Designing a minibinder against OLC1v1015554C1

A phenylalanine sat on a short strand near the end of the target chain, with lysines just before it and a leucine two places on. The target was OLC1v1015554C1 from Oldenlandia corymbosa var. corymbosa, and a 90-residue minibinder was modelled against that strand and the surface beside it. Nothing here was made or tested in a laboratory, so all structures and binding effects are predictions.

Target sequence: MKMAMPKFEISFASSAQSVWMLILTLYFLAAGNGSMAVTMDAYLVFIDQPNGQEIMPFAVQILSSVLDSPTAAVKAIEYVQTFTGPGFSAVLTRDQASQLQSQPGVLSVEKTKKFSLD

Starting binder: QEDSLFIRRQGNKVYGYLVQEDPKNPTLFIEVDLDKNEIILKESNTPKVKRLKLPKGITEEQLEEVMVELAKQYAKSGDIDEVQEVPLNQ

The two are predicted to dock like this:
Amino acid sequence: MKMAMPKFEISFASSAQSVWMLILTLYFLAAGNGSMAVTMDAYLVFIDQPNGQEIMPFAVQILSSVLDSPTAAVKAIEYVQTFTGPGFSAVLTRDQASQLQSQPGVLSVEKTKKFSLD
Amino acid sequence: QEDSLFIRRQGNKVYGYLVQEDPKNPTLFIEVDLDKNEIILKESNTPKVKRLKLPKGITEEQLEEVMVELAKQYAKSGDIDEVQEVPLNQ
Repeated sequence: MKMAMPKFEISFASSAQSVWMLILTLYFLAAGNGSMAVTMDAYLVFIDQPNGQEIMPFAVQILSSVLDSPTAAVKAIEYVQTFTGPGFSAVLTRDQASQLQSQPGVLSVEKTKKFSLD
Repeated sequence: QEDSLFIRRQGNKVYGYLVQEDPKNPTLFIEVDLDKNEIILKESNTPKVKRLKLPKGITEEQLEEVMVELAKQYAKSGDIDEVQEVPLNQ
């Protein structure tokens, strides 16, 4: 029933026509080889939370350094939590999760398995 | 029908958390200690804790199935006192 649009809609309003063409070219080359897949998974990130700072603002700060913007960081965060330690869950590529492991304030990055209960 | 169990492993410890209505507030935590062959269930909003035994030699897939079943029992009852050990494989 939902629209089956796993691909992002990219706004054409960007004034950088050359960048748009470059993005399409890179996507086409990856698709043309038939082997490029961008897989995103949920990762649970444990943080060294600074005293007096809320988890969400700190998580956004950390993710912004990996995802290019605070807006992207907020969209990537599924939830924050404090069980077994302060942290957050985010939907990331493997490369983004790898970069995140080296960020200041990150104690660990763990890929999680999700099971739907039925 | 949006209930989900998230599982992660850290060495010989396996952790689970159950998300039901609010993804920011898991309702049940499951902690597994593979060295002690124990499962600990912890409710989020009460001091209740329940300990269950885990058979030796359980595979990762069997453990995940056990954890999912425990989470299902809790999602149905809302009370860890009603959650019972899961028989493995008949």

Binder Asp3, Leu5 and Ile7 formed backbone hydrogen bonds with target Leu117, Phe115 and Lys113. Every mutation below was in the binder, and each mutant was compared with the parent sequence, meaning the best design up to that point.

Gln1 to Asn shortened a loop residue that had no stable contact with the target. Predicted binding was essentially unchanged. Asn1 stayed free too, although binder Arg8 gained a salt bridge to target Glu110.

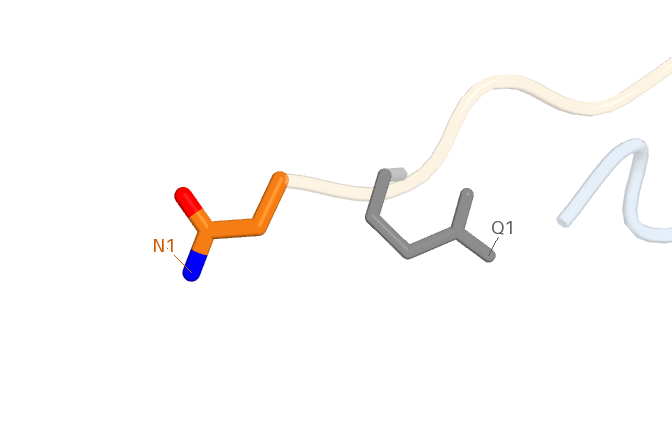
Gln1 to Asn, with no target residue close enough to draw; close-ups show old side chains in gray, new ones in orange and target residues in blue. The close-ups each come from a single predicted structure, whose polar contacts are dashed; the text follows the consensus of the predictions, so the two can differ.

Leu5 to Phe came with Glu64 to Ile. Leu5 had paired with the backbone of target Phe115, while Glu64 lay against that residue's side chain and formed a salt bridge with target Lys113. The mutant was predicted to bind more weakly. Its placement was uncertain, so neither the added bulk nor the lost charge could be singled out.

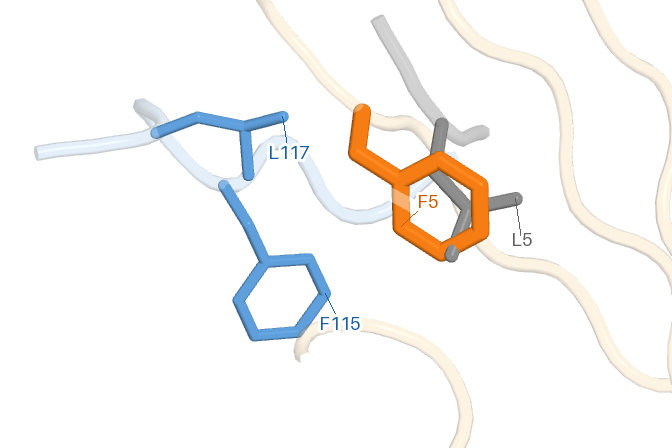
Leu5 to Phe beside target Phe115 and Leu117.

Phe6 to Arg replaced a ring resting on target Lys114. The mutant was predicted to bind about as tightly as the parent sequence. Arg6 still leaned on Lys114 despite their like charges, perhaps through its hydrocarbon stem.

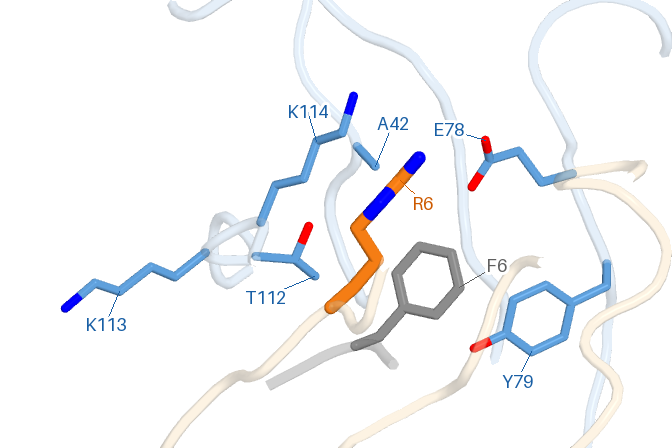
Phe6 to Arg near target Glu78, Tyr79 and Lys114.

Phe29 to Ser and Ala71 to Lys altered residues touching target Phe83 and Leu117, respectively. Weaker binding was predicted, with no reliable pose. Both mutations put polar groups beside hydrophobic partners, and either could have been responsible.

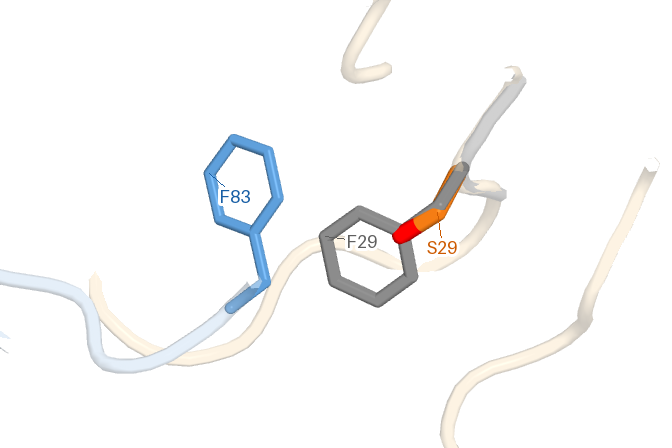
Phe29 to Ser, overlaid on the earlier pose beside target Phe83.

Phe6 to Trp and Val68 to Ile enlarged the side chains against target Lys114 and Phe115, respectively. This mutant was predicted to bind more tightly and became the parent sequence. Trp6 now also reached target Ala42, Glu78 and Tyr79, while Ile68 stayed on Phe115. Fuller packing may have helped, though the two contributions could not be separated.

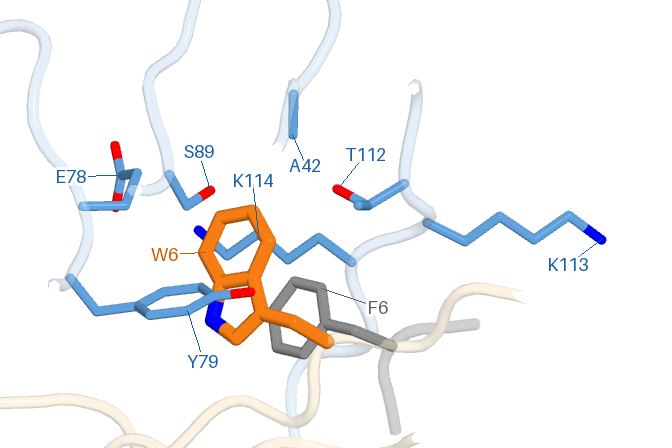
Phe6 to Trp among target Ala42, Glu78, Tyr79 and Lys114.

Ala71 to Lys was then tried alone, at a helix position that only grazed target Leu117. It was predicted to bind much more weakly, and the complex could not be modelled with confidence. A long, charged side chain probably fitted poorly so near the leucine.

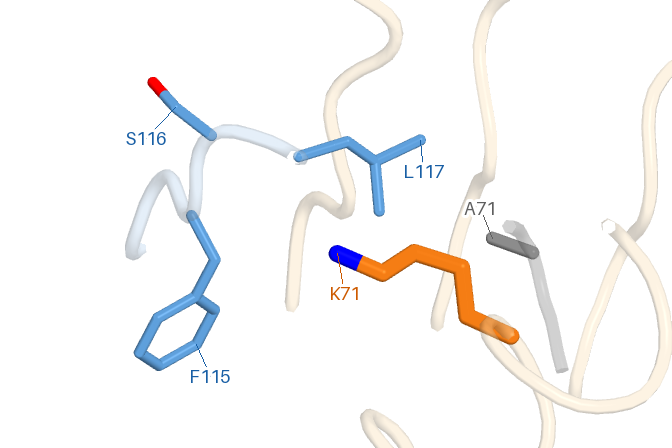
Ala71 to Lys near target Phe115, Ser116 and Leu117.

Arg8 to Leu replaced a well-connected residue. The arginine touched target Leu44, Phe46 and Thr112, hydrogen-bonded to Thr84 and formed a salt bridge with Glu110. The mutant was predicted to bind far more tightly, and it became the parent sequence. Leu8 nestled against target Phe46, Glu110 and Thr112. This partly hydrophobic patch probably suited a compact nonpolar side chain, since arginine's polar bonds may not have repaid the cost of shedding water.

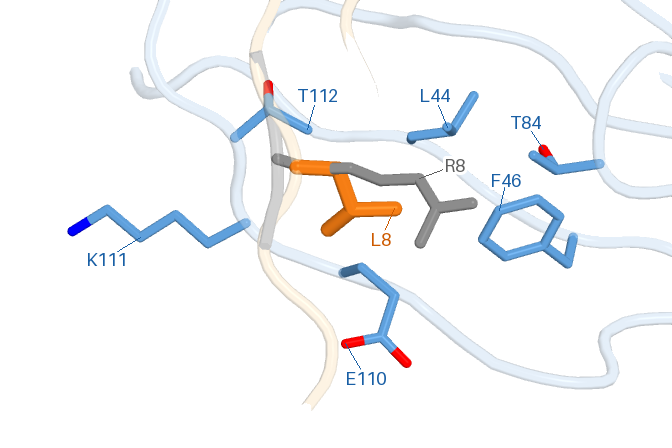
Arg8 to Leu near target Leu44, Phe46, Glu110 and Thr112.

Gln10 to Tyr was paired with Lys72 to Arg. Gln10 had brushed target Phe46 and Glu110, and Lys72 had rested on target Leu117. Much weaker binding was predicted. Tyr10 settled against both of its neighbours and Arg72 added a hydrogen bond to the Leu117 backbone, so the new contacts did not explain the decline.

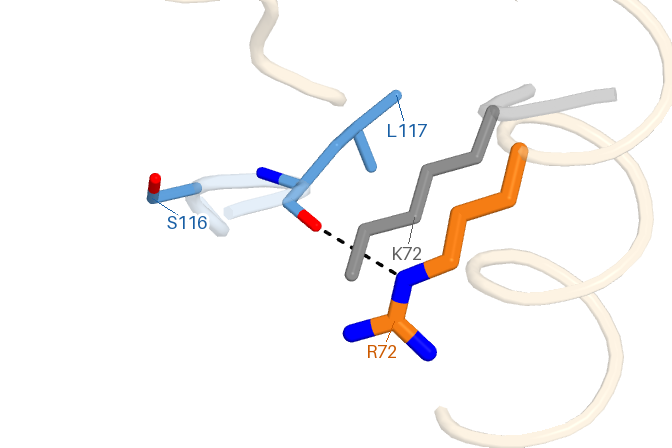
Lys72 to Arg beside target Ser116 and Leu117.

Asp3 to Trp and Trp6 to Pro changed the residue paired with target Leu117 and the ring lying among target Ala42, Glu78, Tyr79, Ser89 and Lys114. The mutant was predicted to bind far more weakly and had no dependable pose. Proline lacks a backbone NH and tends to distort strands, making it a plausible but unproven cause.

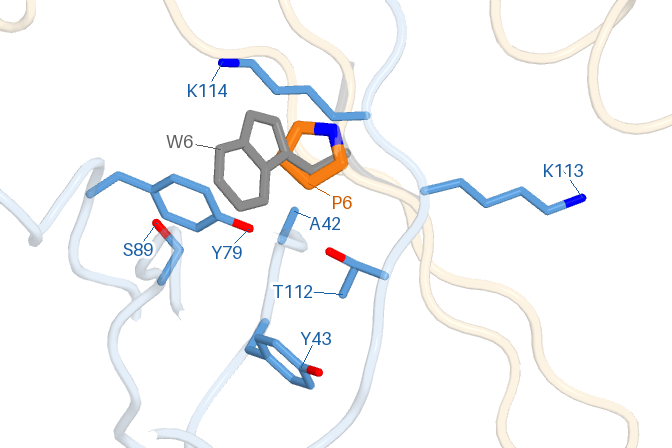
Trp6 to Pro, overlaid on the earlier pose near target Ala42, Tyr79 and Lys114.

Trp6 to Phe restored the smaller ring at that same site, while Gln10 to Lys altered the light contact with target Phe46 and Glu110. Predicted to bind more tightly, this mutant became the parent sequence. Phe6 kept all of the tryptophan's partners except Ser89, and Lys10 just skimmed Glu110. Their opposite charges may have helped, but neither mutation was isolated. Tryptophan was evidently not needed for the wider packing.

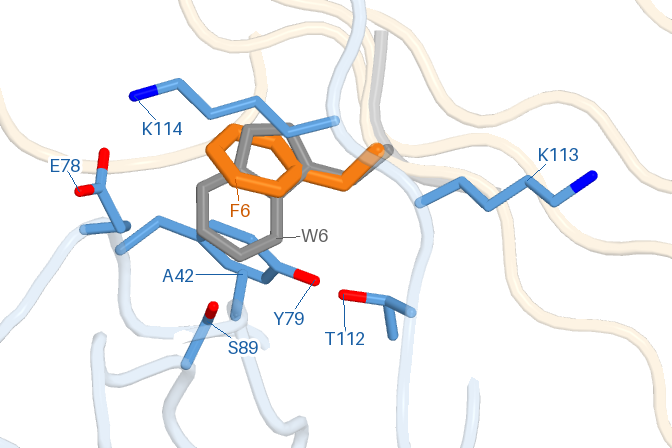
Trp6 to Phe among target Ala42, Glu78, Tyr79 and Lys114.

Glu2 to Thr replaced a residue hydrogen-bonded to target Ser116. Predicted binding hardly moved. Thr2 kept only a faint contact, suggesting that this bond near the chain end was worth little.

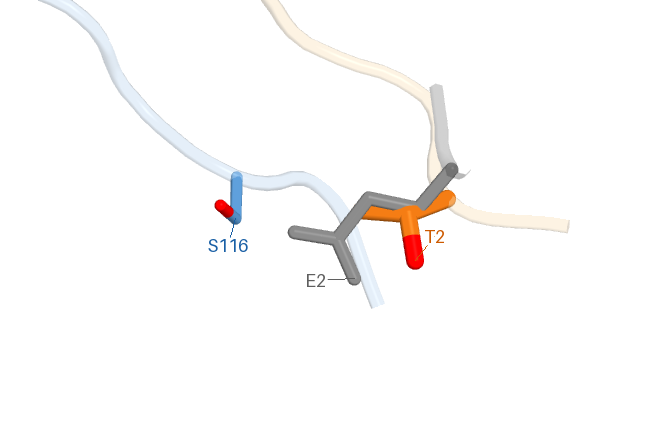
Glu2 to Thr beside target Ser116.

Pro26 to Lys came with Phe29 to Tyr. Pro26 had sat against target Tyr79, Gln81 and Phe83, and Phe29 against target Phe83 and Thr84. The pair was predicted to bind more weakly. Lys26 found no lasting partner and Tyr29 kept only Phe83. That lost packing may have outweighed a new salt bridge from binder Lys10 to target Glu110.

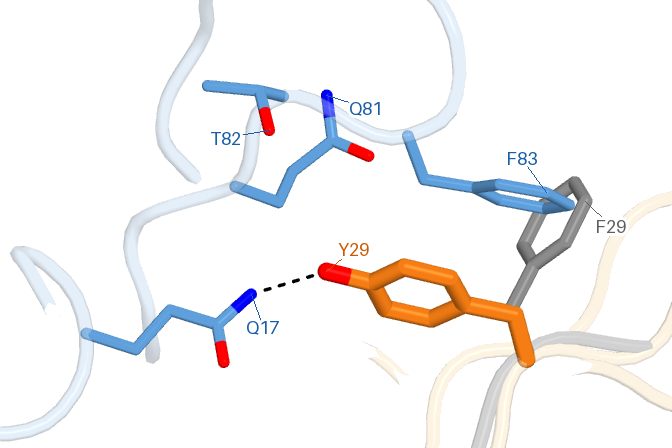
Phe29 to Tyr near target Gln81, Thr82 and Phe83, with the old binder overlaid on the new pose.

Phe6 to His and Ser44 to Ala changed the ring beside target Ala42, Glu78, Tyr79 and Lys114 and a loop residue touching target Phe83. The prediction was for much weaker binding. His6 held only Lys114, Ala44 lost contact, and binder Tyr17 let go of target Leu44, Gln81 and Thr84. Thinner packing was a likely cause, but polarity at position 6 was not a sufficient explanation, since arginine had been tolerated there earlier.

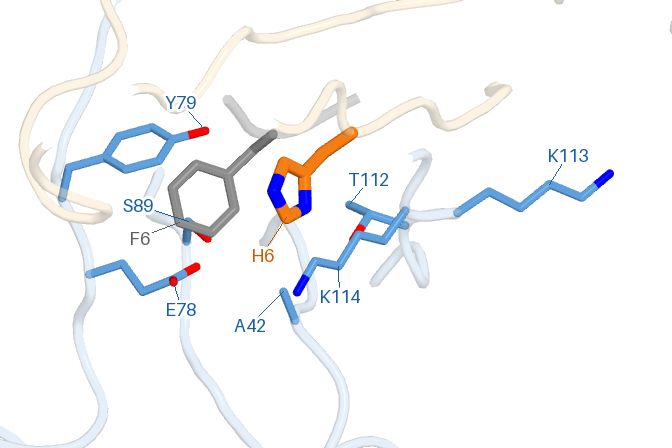
Phe6 to His near target Ala42, Glu78, Tyr79 and Lys114.

Phe6 to Trp revisited that site, now with Ala71 to Tyr at the glancing contact with target Leu117. This mutant was predicted to bind far more weakly. Trp6 regained target Ser89, and Tyr71 pressed on Leu117 while binder Asp3 and Lys72 stopped packing against it. Because tryptophan had been accommodated before, crowding by the tyrosine seemed the likelier cause.

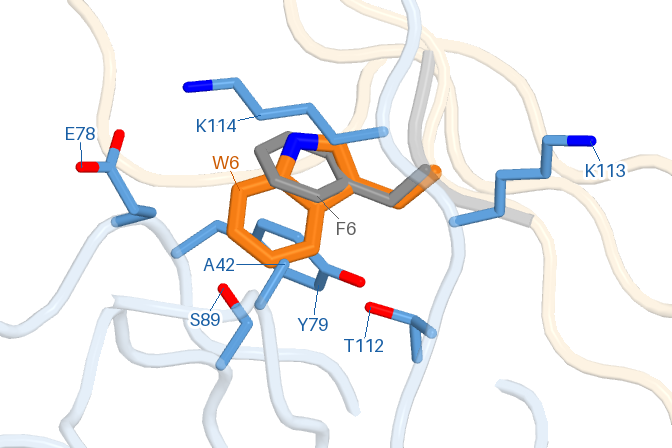
Phe6 to Trp among target Ala42, Tyr79, Ser89 and Lys114.

Tyr15 to Arg and Val19 to Ala changed second-strand residues lying on target Thr84 and Tyr79, respectively. Together they were predicted to weaken binding greatly. Arg15 formed a salt bridge with target Glu110, but Ala19 made no consistent contact, and binder Phe6 and Leu8 both lost partners. The charge pair apparently could not make up for looser packing.

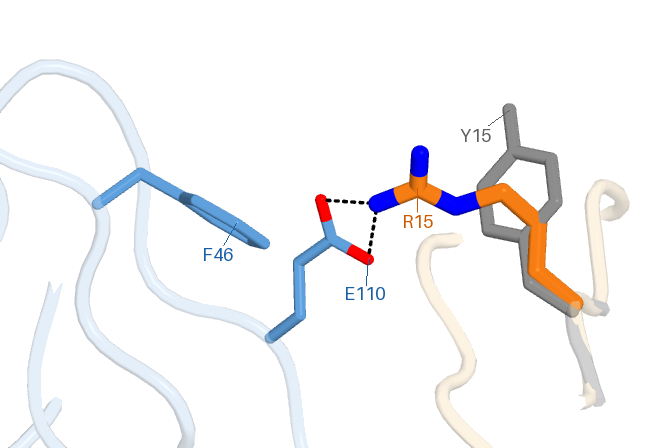
Tyr15 to Arg near target Phe46 and Glu110, with the old binder overlaid on the new pose.

Ser4 to Ile and Pro26 to Phe enlarged one residue on target Lys114 and another on target Tyr79, Gln81 and Phe83. Binding was predicted to stay about the same. Ile4 remained on Lys114, and Phe26 kept Gln81 and Phe83, perhaps enough to stand in for the proline.

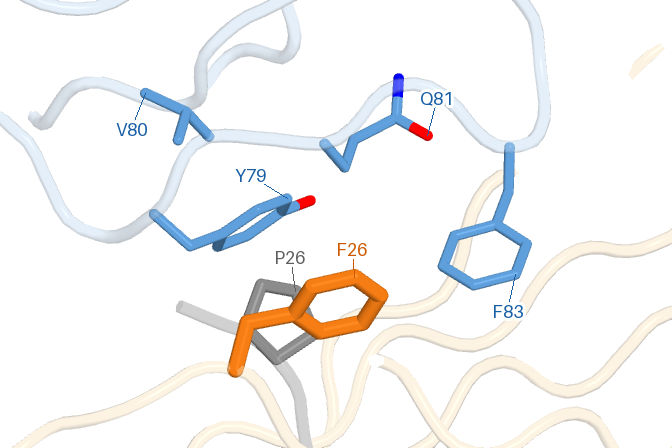
Pro26 to Phe near target Tyr79, Gln81 and Phe83, with the old binder overlaid on the new pose.

Lys24 to Leu replaced a loop residue that hydrogen-bonded to the backbone of target Val74, Ile77 and Val80 and lay against Ile77 and Glu78. No clear change in binding was predicted. Leu24 rested on target Met56 and Val80, and binder Pro23 took over the backbone bond to Val80, so the loop seemed to have traded one grip for another.

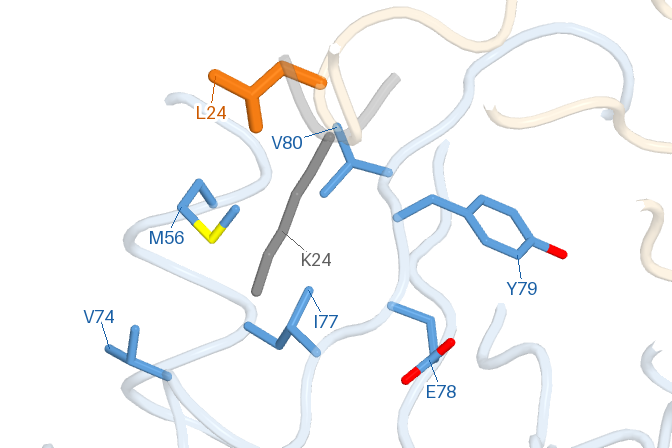
Lys24 to Leu near target Met56, Val74, Ile77 and Val80.

The best design was therefore the parent sequence carrying Arg8 to Leu, Gln10 to Lys and Val68 to Ile, with position 6 back at phenylalanine. It had a confidently modelled interface and was predicted to bind far more tightly than the starting binder.

Final binder: QEDSLFILRKGNKVYGYLVQEDPKNPTLFIEVDLDKNEIILKESNTPKVKRLKLPKGITEEQLEEVMIELAKQYAKSGDIDEVQEVPLNQ

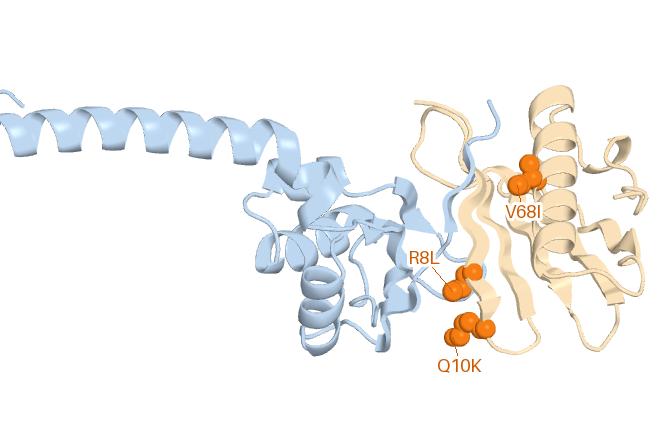
The final complex, with the target in pale blue, the binder in pale orange and side chains that differ from the start as orange spheres.

The predictions favored a binder that paired its backbone at positions 3, 5 and 7 with the target's terminal strand, covered target Phe115 with Ile7, Glu64 and Ile68, and met target Leu117 with Leu18 and Lys72. The clearest single gain came from leucine in place of arginine at position 8, facing target Phe46. Phenylalanine or tryptophan at position 6 spanned target Tyr79 and Lys114, and a small residue suited position 71.

Across the target surface from Tyr79 to Thr84, the predictions favored keeping the aromatic and nonpolar packing of binder Tyr15, Tyr17, Val19, Pro26 and Phe29, although that evidence came from paired mutations and intact contacts. Binder positions 1, 2, 4 and 24 tolerated the changes tried. The models argued against long or bulky side chains at 71, probably against proline in the pairing strand, and against giving up packing to gain a salt bridge.